Student: The site on this hemerythrin family protein from a Rhodocyclaceae bacterium is a greasy helical surface bordered by charged side chains. How does a minibinder cover the grease while accommodating the charges?

Target: MDAKAPQDPHLDHGIQDALFRGLLAVLNSGQDASEMLAAVQNFSLRHFEAEEHLMARHGYPDTPAHRAEHRRLLGEVQAMCTRDPADPALADVVAGVMAQMRTHIDEVDKRLADYLRAQEAGAHRGTSD

Starting binder: MDEKFIEAIMKQIEESEPYMDEETRKKARKLEKRFRRERKGGKPSKKLAFEIILFAAKVTLIN

In silico complex, binder last:
Amino acid sequence: MDAKAPQDPHLDHGIQDALFRGLLAVLNSGQDASEMLAAVQNFSLRHFEAEEHLMARHGYPDTPAHRAEHRRLLGEVQAMCTRDPADPALADVVAGVMAQMRTHIDEVDKRLADYLRAQEAGAHRGTSD
Amino acid sequence: MDEKFIEAIMKQIEESEPYMDEETRKKARKLEKRFRRERKGGKPSKKLAFEIILFAAKVTLIN
Repeated sequence: MDAKAPQDPHLDHGIQDALFRGLLAVLNSGQDASEMLAAVQNFSLRHFEAEEHLMARHGYPDTPAHRAEHRRLLGEVQAMCTRDPADPALADVVAGVMAQMRTHIDEVDKRLADYLRAQEAGAHRGTSD
Repeated sequence: MDEKFIEAIMKQIEESEPYMDEETRKKARKLEKRFRRERKGGKPSKKLAFEIILFAAKVTLIN
């Protein structure tokens, strides 16, 4: 009935970043990257789905623009994952997608977090004045 | 990567155990035991840290 493991977007952002860094480490050491590529792709998809459910639940006004950014980033992740794992340019591609993901977290997800905090603060503050 | 982050992931894994099937829960408990053992010897190896991250990514969000 419910019983999926809890979603924690902040911990998810840490996991996602660590998966990207692990993927780079595997590539830079010349190891087979197939498992890490799949993990990054699958986790990114699930994480974005969880965020989109959170946005819908809270009526976040910027949901359409945020979802569009998710689709763009997933396209970058998918393109990254369809490259030959032995491609010598792959590490640079991965680093670029990771940088885009960090920017998304720092700016786009931050706006969602700020919105949710403002909703909570407004609910508590406005009743006495 | 850093110990506080891995500790947070292990806590989330422990909190998620009621939602896991028995085979997955056994794997989670083995990771917890290894984590405690390696922390006593300093800090968890990079290999163990990545195993914990991969496990969390597969279990916490894929279900």

Tutor: It begins with its first and third helices against the site. Every structure and outcome here is computed, and none has experimental confirmation. Each candidate makes swaps in the binder and is compared with the best design so far.

Student: Should F5W go into affinity maturation?

Tutor: No, it is predicted to undermine binding. F5, in the first helix, rests against target L11, G14 and I15. With tryptophan there is no reliable placement of the binder, perhaps because the larger ring fits poorly.

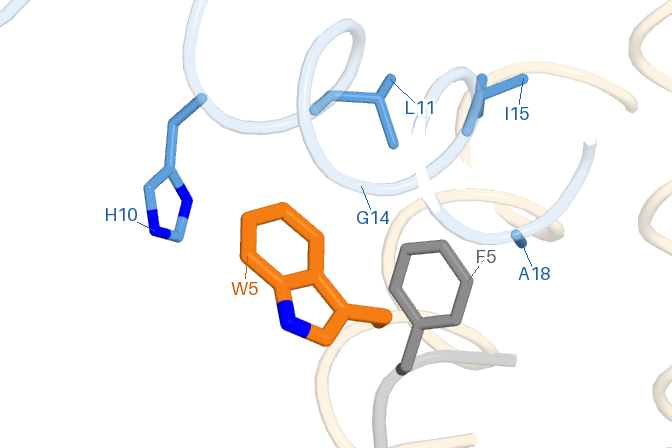
F5W near target L11, G14 and I15, with the old side chain gray, the new one orange and target residues blue. Throughout, dashed lines are the polar contacts of just the one model drawn; a bond that most other predictions lack is treated as absent in the text.

Student: Will L61F let the binder engage the target more strongly?

Tutor: Yes, more strongly in the prediction, so we keep it. Leucine, in the loop after the third helix, contacts target F43. Phenylalanine also reaches target R46, H47 and A50, and its backbone hydrogen-bonds to R46. A broad ring probably covers this patch better.

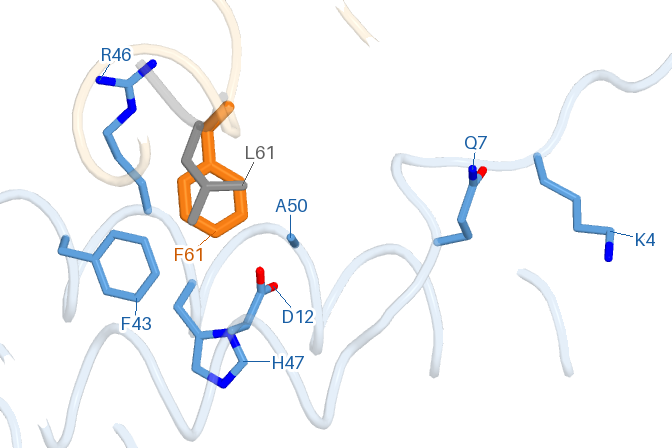
L61F with target F43, R46, H47 and A50.

Student: I claim that I9V with L54E makes a better binder. Agree?

Tutor: Disagree; predicted binding is worse. Valine only grazes target L11 and I15, where isoleucine sat firmly. In the third helix, glutamate trades light contacts with target L19, E35 and A39 for one with M36, and binder F61 loses its hydrogen bond. An acid near target E35 may be unwelcome, but either swap could be responsible.

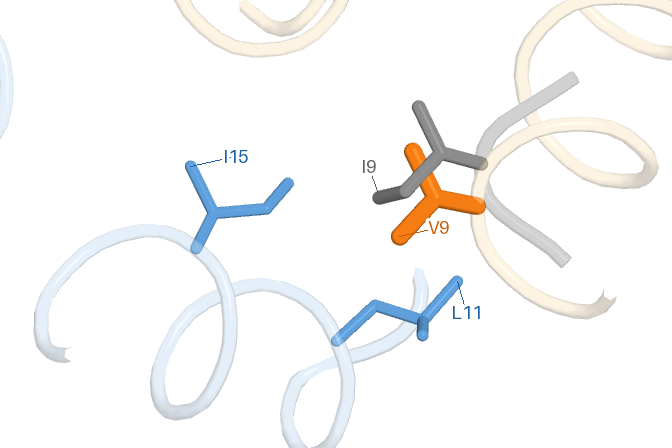
I9V with target L11 and I15.

Student: Do F50M and A57L belong in the maturation round?

Tutor: No, they seem to undermine predicted binding badly. In the third helix, F50 lies against target G22 and M36, and A57 against target L19 and F43. The variant has no trustworthy docking arrangement. Leucine may overfill alanine's space, though the swaps are not separated.

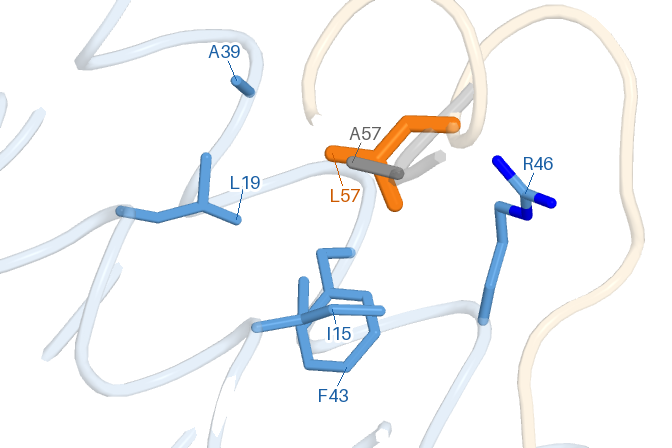
A57L with target L19, A39 and F43.

Student: Does Q12H strengthen engagement?

Tutor: No, modelled binding is about as strong, so Q12 stays. Either side chain meets target L11 from the first helix. Binder M1 gains target A18, while binder F5 loses target L11.

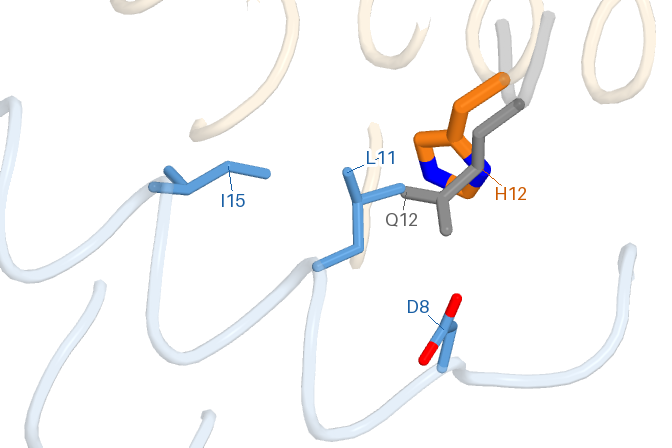
Q12H with target D8, L11 and I15.

Student: Suppose I say T60V improves the binder.

Tutor: I disagree; it is expected to bind worse. T60, ending the third helix, touches target F43. Valine has no stable contact, and binder F61 loses its hydrogen bond to target R46. The two side chains are similar in size, so threonine's hydroxyl may help position the neighbouring loop.

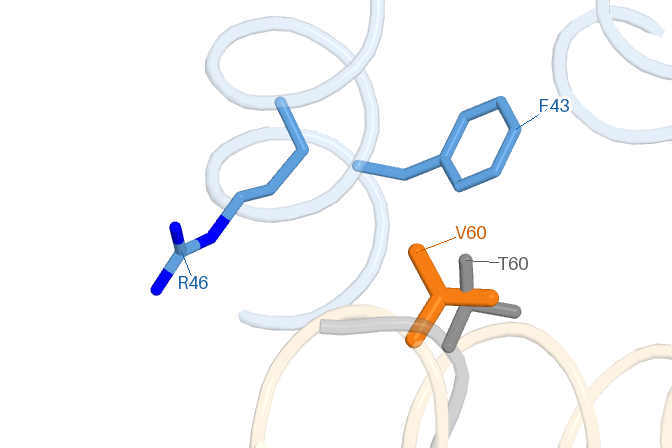
T60V with target F43 and R46, the old binder overlaid on the new pose.

Student: Should A8R and I53L go forward?

Tutor: Yes, together they boost predicted binding, and both stay. In the first helix, alanine only brushes target L11, whereas arginine lies against it and forms a salt bridge with target D8. In the third, leucine keeps isoleucine's contacts with target A18 and L19 and adds I15. Charge pairing and fuller nonpolar contact could both contribute.

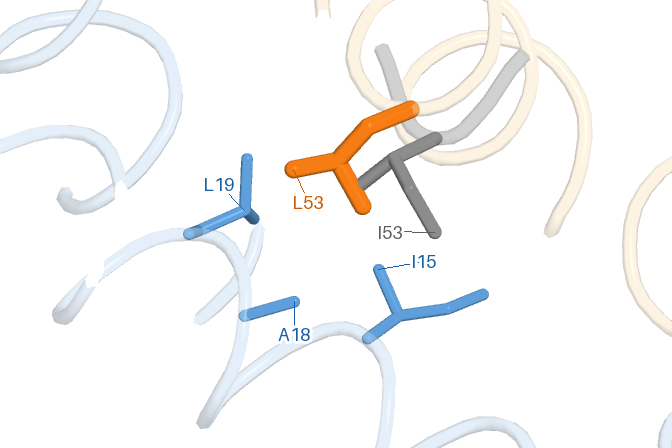
I53L with target I15, A18 and L19.

Student: Will F5Y with F61I give a tighter grip?

Tutor: No, a far weaker one is predicted, with no dependable pose. F5 had covered target L11, G14, I15 and A18, and F61 the patch around target F43, R46 and H47. A hydroxyl could be costly to bury at the former, and isoleucine lacks the ring's breadth at the latter. Neither can be singled out.

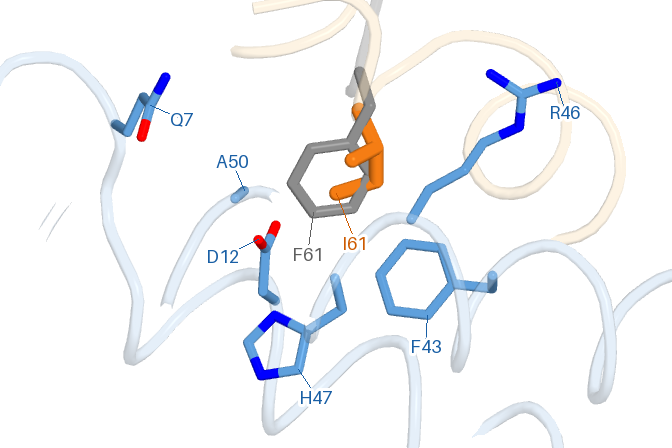
F61I with target F43, R46, H47 and A50.

Student: My claim is that L53Y beats the best design so far.

Tutor: Disagree; computed binding is far worse. Leucine contacts target I15, A18 and L19, while tyrosine retains only A18. Contacts shift elsewhere, and even a salt bridge from binder K58 to target E35 does not compensate. The bulky, polar-tipped ring probably cannot settle into this greasy spot.

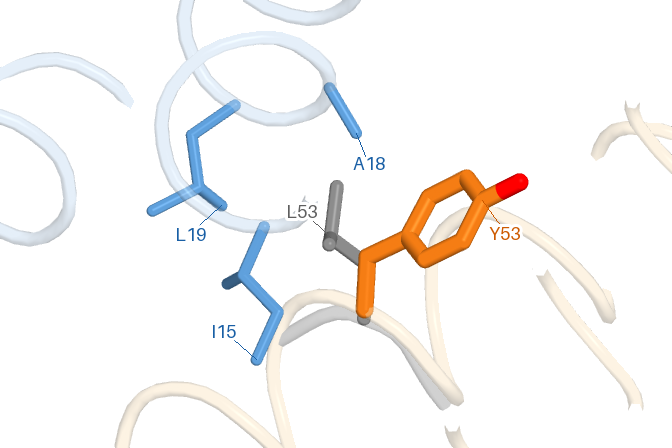
L53Y with target I15, A18 and L19.

Student: With R8 and L53 in place, is Q12H worth including?

Tutor: Yes, this time it improves predicted binding and is carried forward. Histidine contacts target L11 just as glutamine does, and binder Y19 loses target P6, so the contacts don't explain the gain. A swap's value can apparently depend on its background.

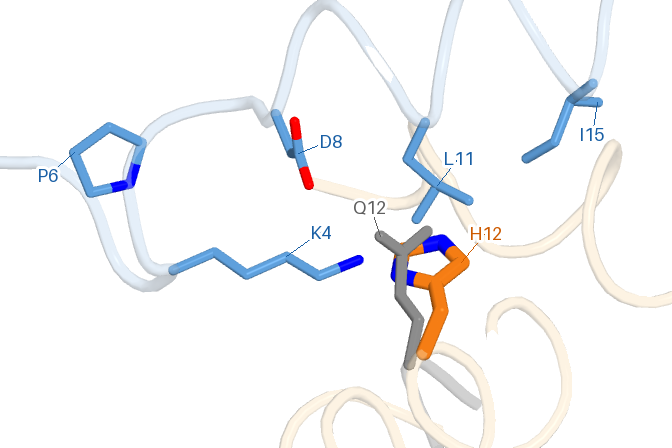
Q12H with target D8, L11 and I15.

Student: Will I9V alone engage the target more strongly?

Tutor: No, about as strongly in the model, and I9 stays. Firm contact with target I15 becomes a light touch on L11 and I15. This hints that L54E caused the earlier loss, although the background has changed.

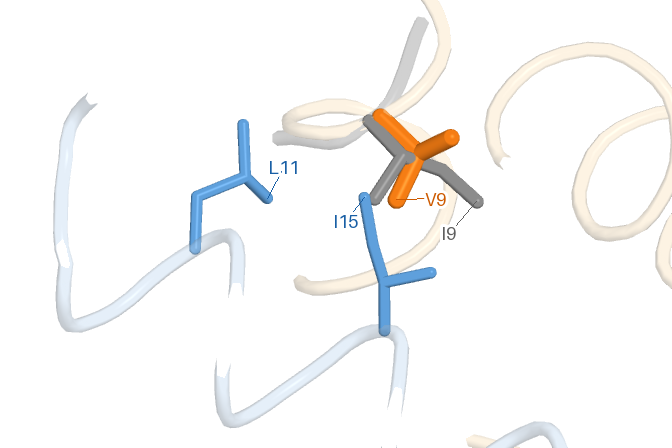
I9V with target L11 and I15.

Student: Agree or disagree: S16E with F50G binds better.

Tutor: Disagree; they are predicted to be about equal, so neither is kept. Serine in the first helix has no lasting contact, and glutamate forms a salt bridge with target K4. Glycine gives up phenylalanine's contact with target G22. The effects may cancel, or both may be small.

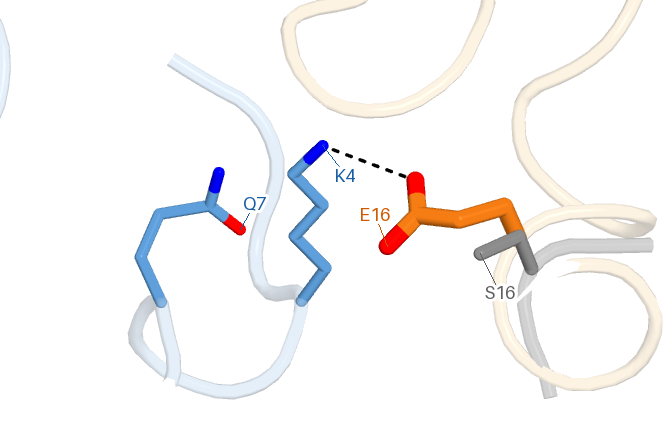
S16E with target K4 and Q7.

Student: Should F5W and V59A enter maturation together?

Tutor: No, predicted binding falls sharply. F5 contacts target G14, I15 and A18; tryptophan contacts L11 and G14, abandoning the other two. Position 59, in the third helix, makes no consistent target contact with either side chain.

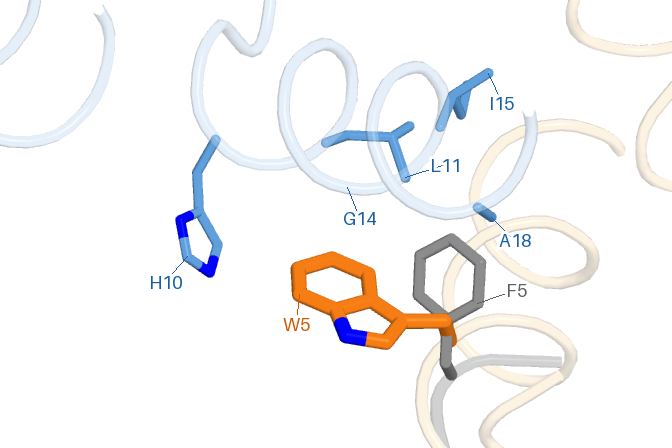
F5W with target L11, G14, I15 and A18.

Student: Does F5W by itself strengthen engagement now?

Tutor: No, modelled binding is weaker, though less drastically. Tryptophan again exchanges target I15 and A18 for L11, suggesting that phenylalanine fits beside G14 better. The comparison also suggests that V59A adds a cost, possibly through the binder's own fold.

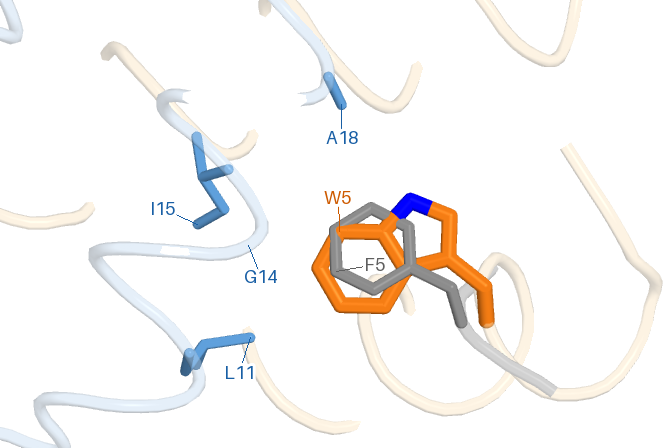
F5W with target L11, G14, I15 and A18.

Student: I propose that R8K with L54I is the better binder.

Tutor: Disagree; it is predicted to bind worse. Lysine keeps target L11 but loses the salt bridge to target D8. Isoleucine retains leucine's contacts with target E35 and M36 and adds A39. The lost bridge is a plausible cause, since equal charge need not mean equal geometry, but isoleucine's branching could also matter.

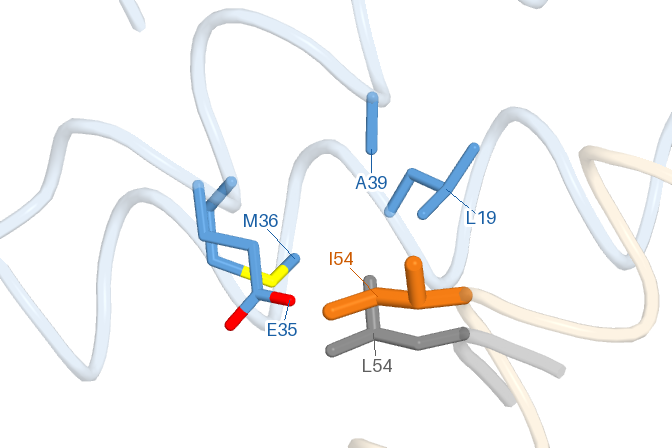
L54I with target E35, M36 and A39.

Student: Should I9L and F50L join the round?

Tutor: Yes, the pair raises predicted binding and is kept. L9 contacts target I15 as isoleucine did, L50 moves from phenylalanine's contact at target G22 to M36, and binder A57 regains target F43. The helices may seat better, but the credit cannot be divided.

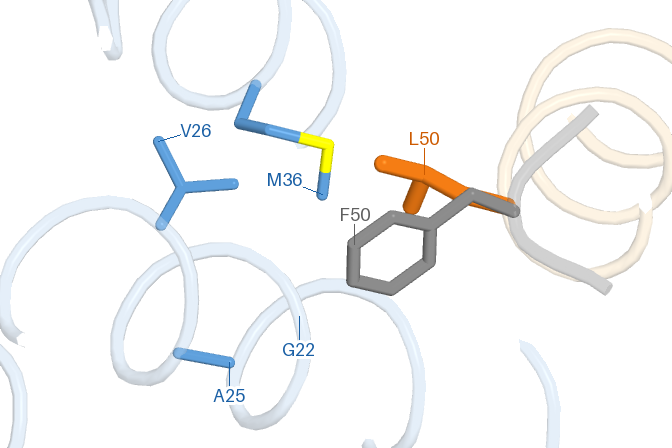
F50L with target G22, V26 and M36.

Student: Will I62M make the binder hold on more strongly?

Tutor: No, computed binding is about the same, so I62 remains. Both side chains only skim target K4 from the terminal loop, which probably leaves little to gain.

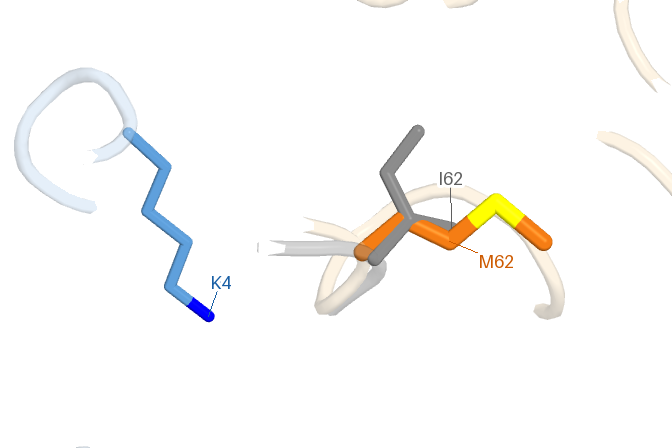
I62M with target K4.

Student: I claim F35Y with R39K binds better.

Tutor: Disagree; the prediction is about equal, and neither is adopted. Both are conservative swaps in the binder's second helix, with no persistent target contact before or after.

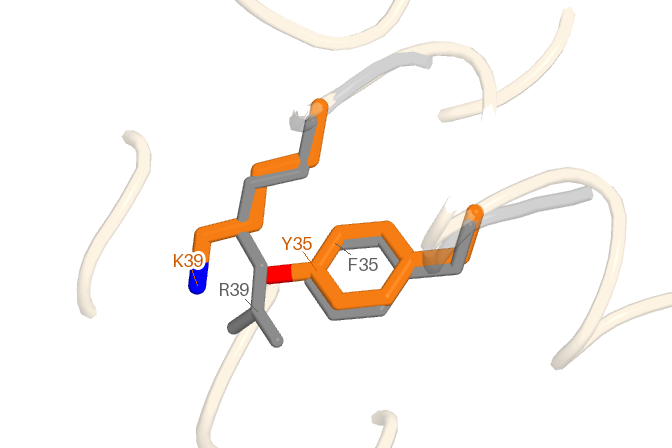
F35Y and R39K, with no target residue close enough to be drawn.

Student: Which design comes out best overall?

Tutor: The one carrying A8R, I9L, Q12H, F50L, I53L and L61F. It is predicted to bind far better than the start, with a confidently modelled interface.

Final binder: MDEKFIERLMKHIEESEPYMDEETRKKARKLEKRFRRERKGGKPSKKLALEILLFAAKVTFIN

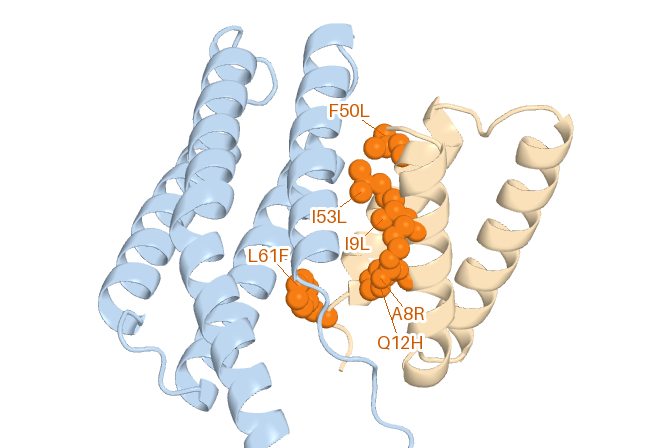
The whole final complex, with the target pale blue, the binder pale orange and side chains that differ from the start as orange spheres.

Student: So what does this target want?

Tutor: The predictions favor a closely fitted nonpolar centre. That means binder F5 against target G14, I15 and A18, and F61 against target F43, R46 and H47, with its backbone hydrogen bond to R46. Between them, binder L53 covers target I15, A18 and L19, a small A57 meets target L19 and F43, and T60 also touches F43. Binder L9 meets target I15, and binder L50 and L54 meet target M36, though positions 9 and 50 seem more forgiving. At the edge, they favor binder R8 paired with target D8 and, in this background, binder H12 beside target L11.

They disfavor tryptophan at binder position 5, tyrosine at 53 and valine at 60. Y5, K8, M50, E54, I54, L57, A59 and I61 in the binder warrant caution, but each appears only in a losing pair. Conservative swaps away from the site offer no predicted gain.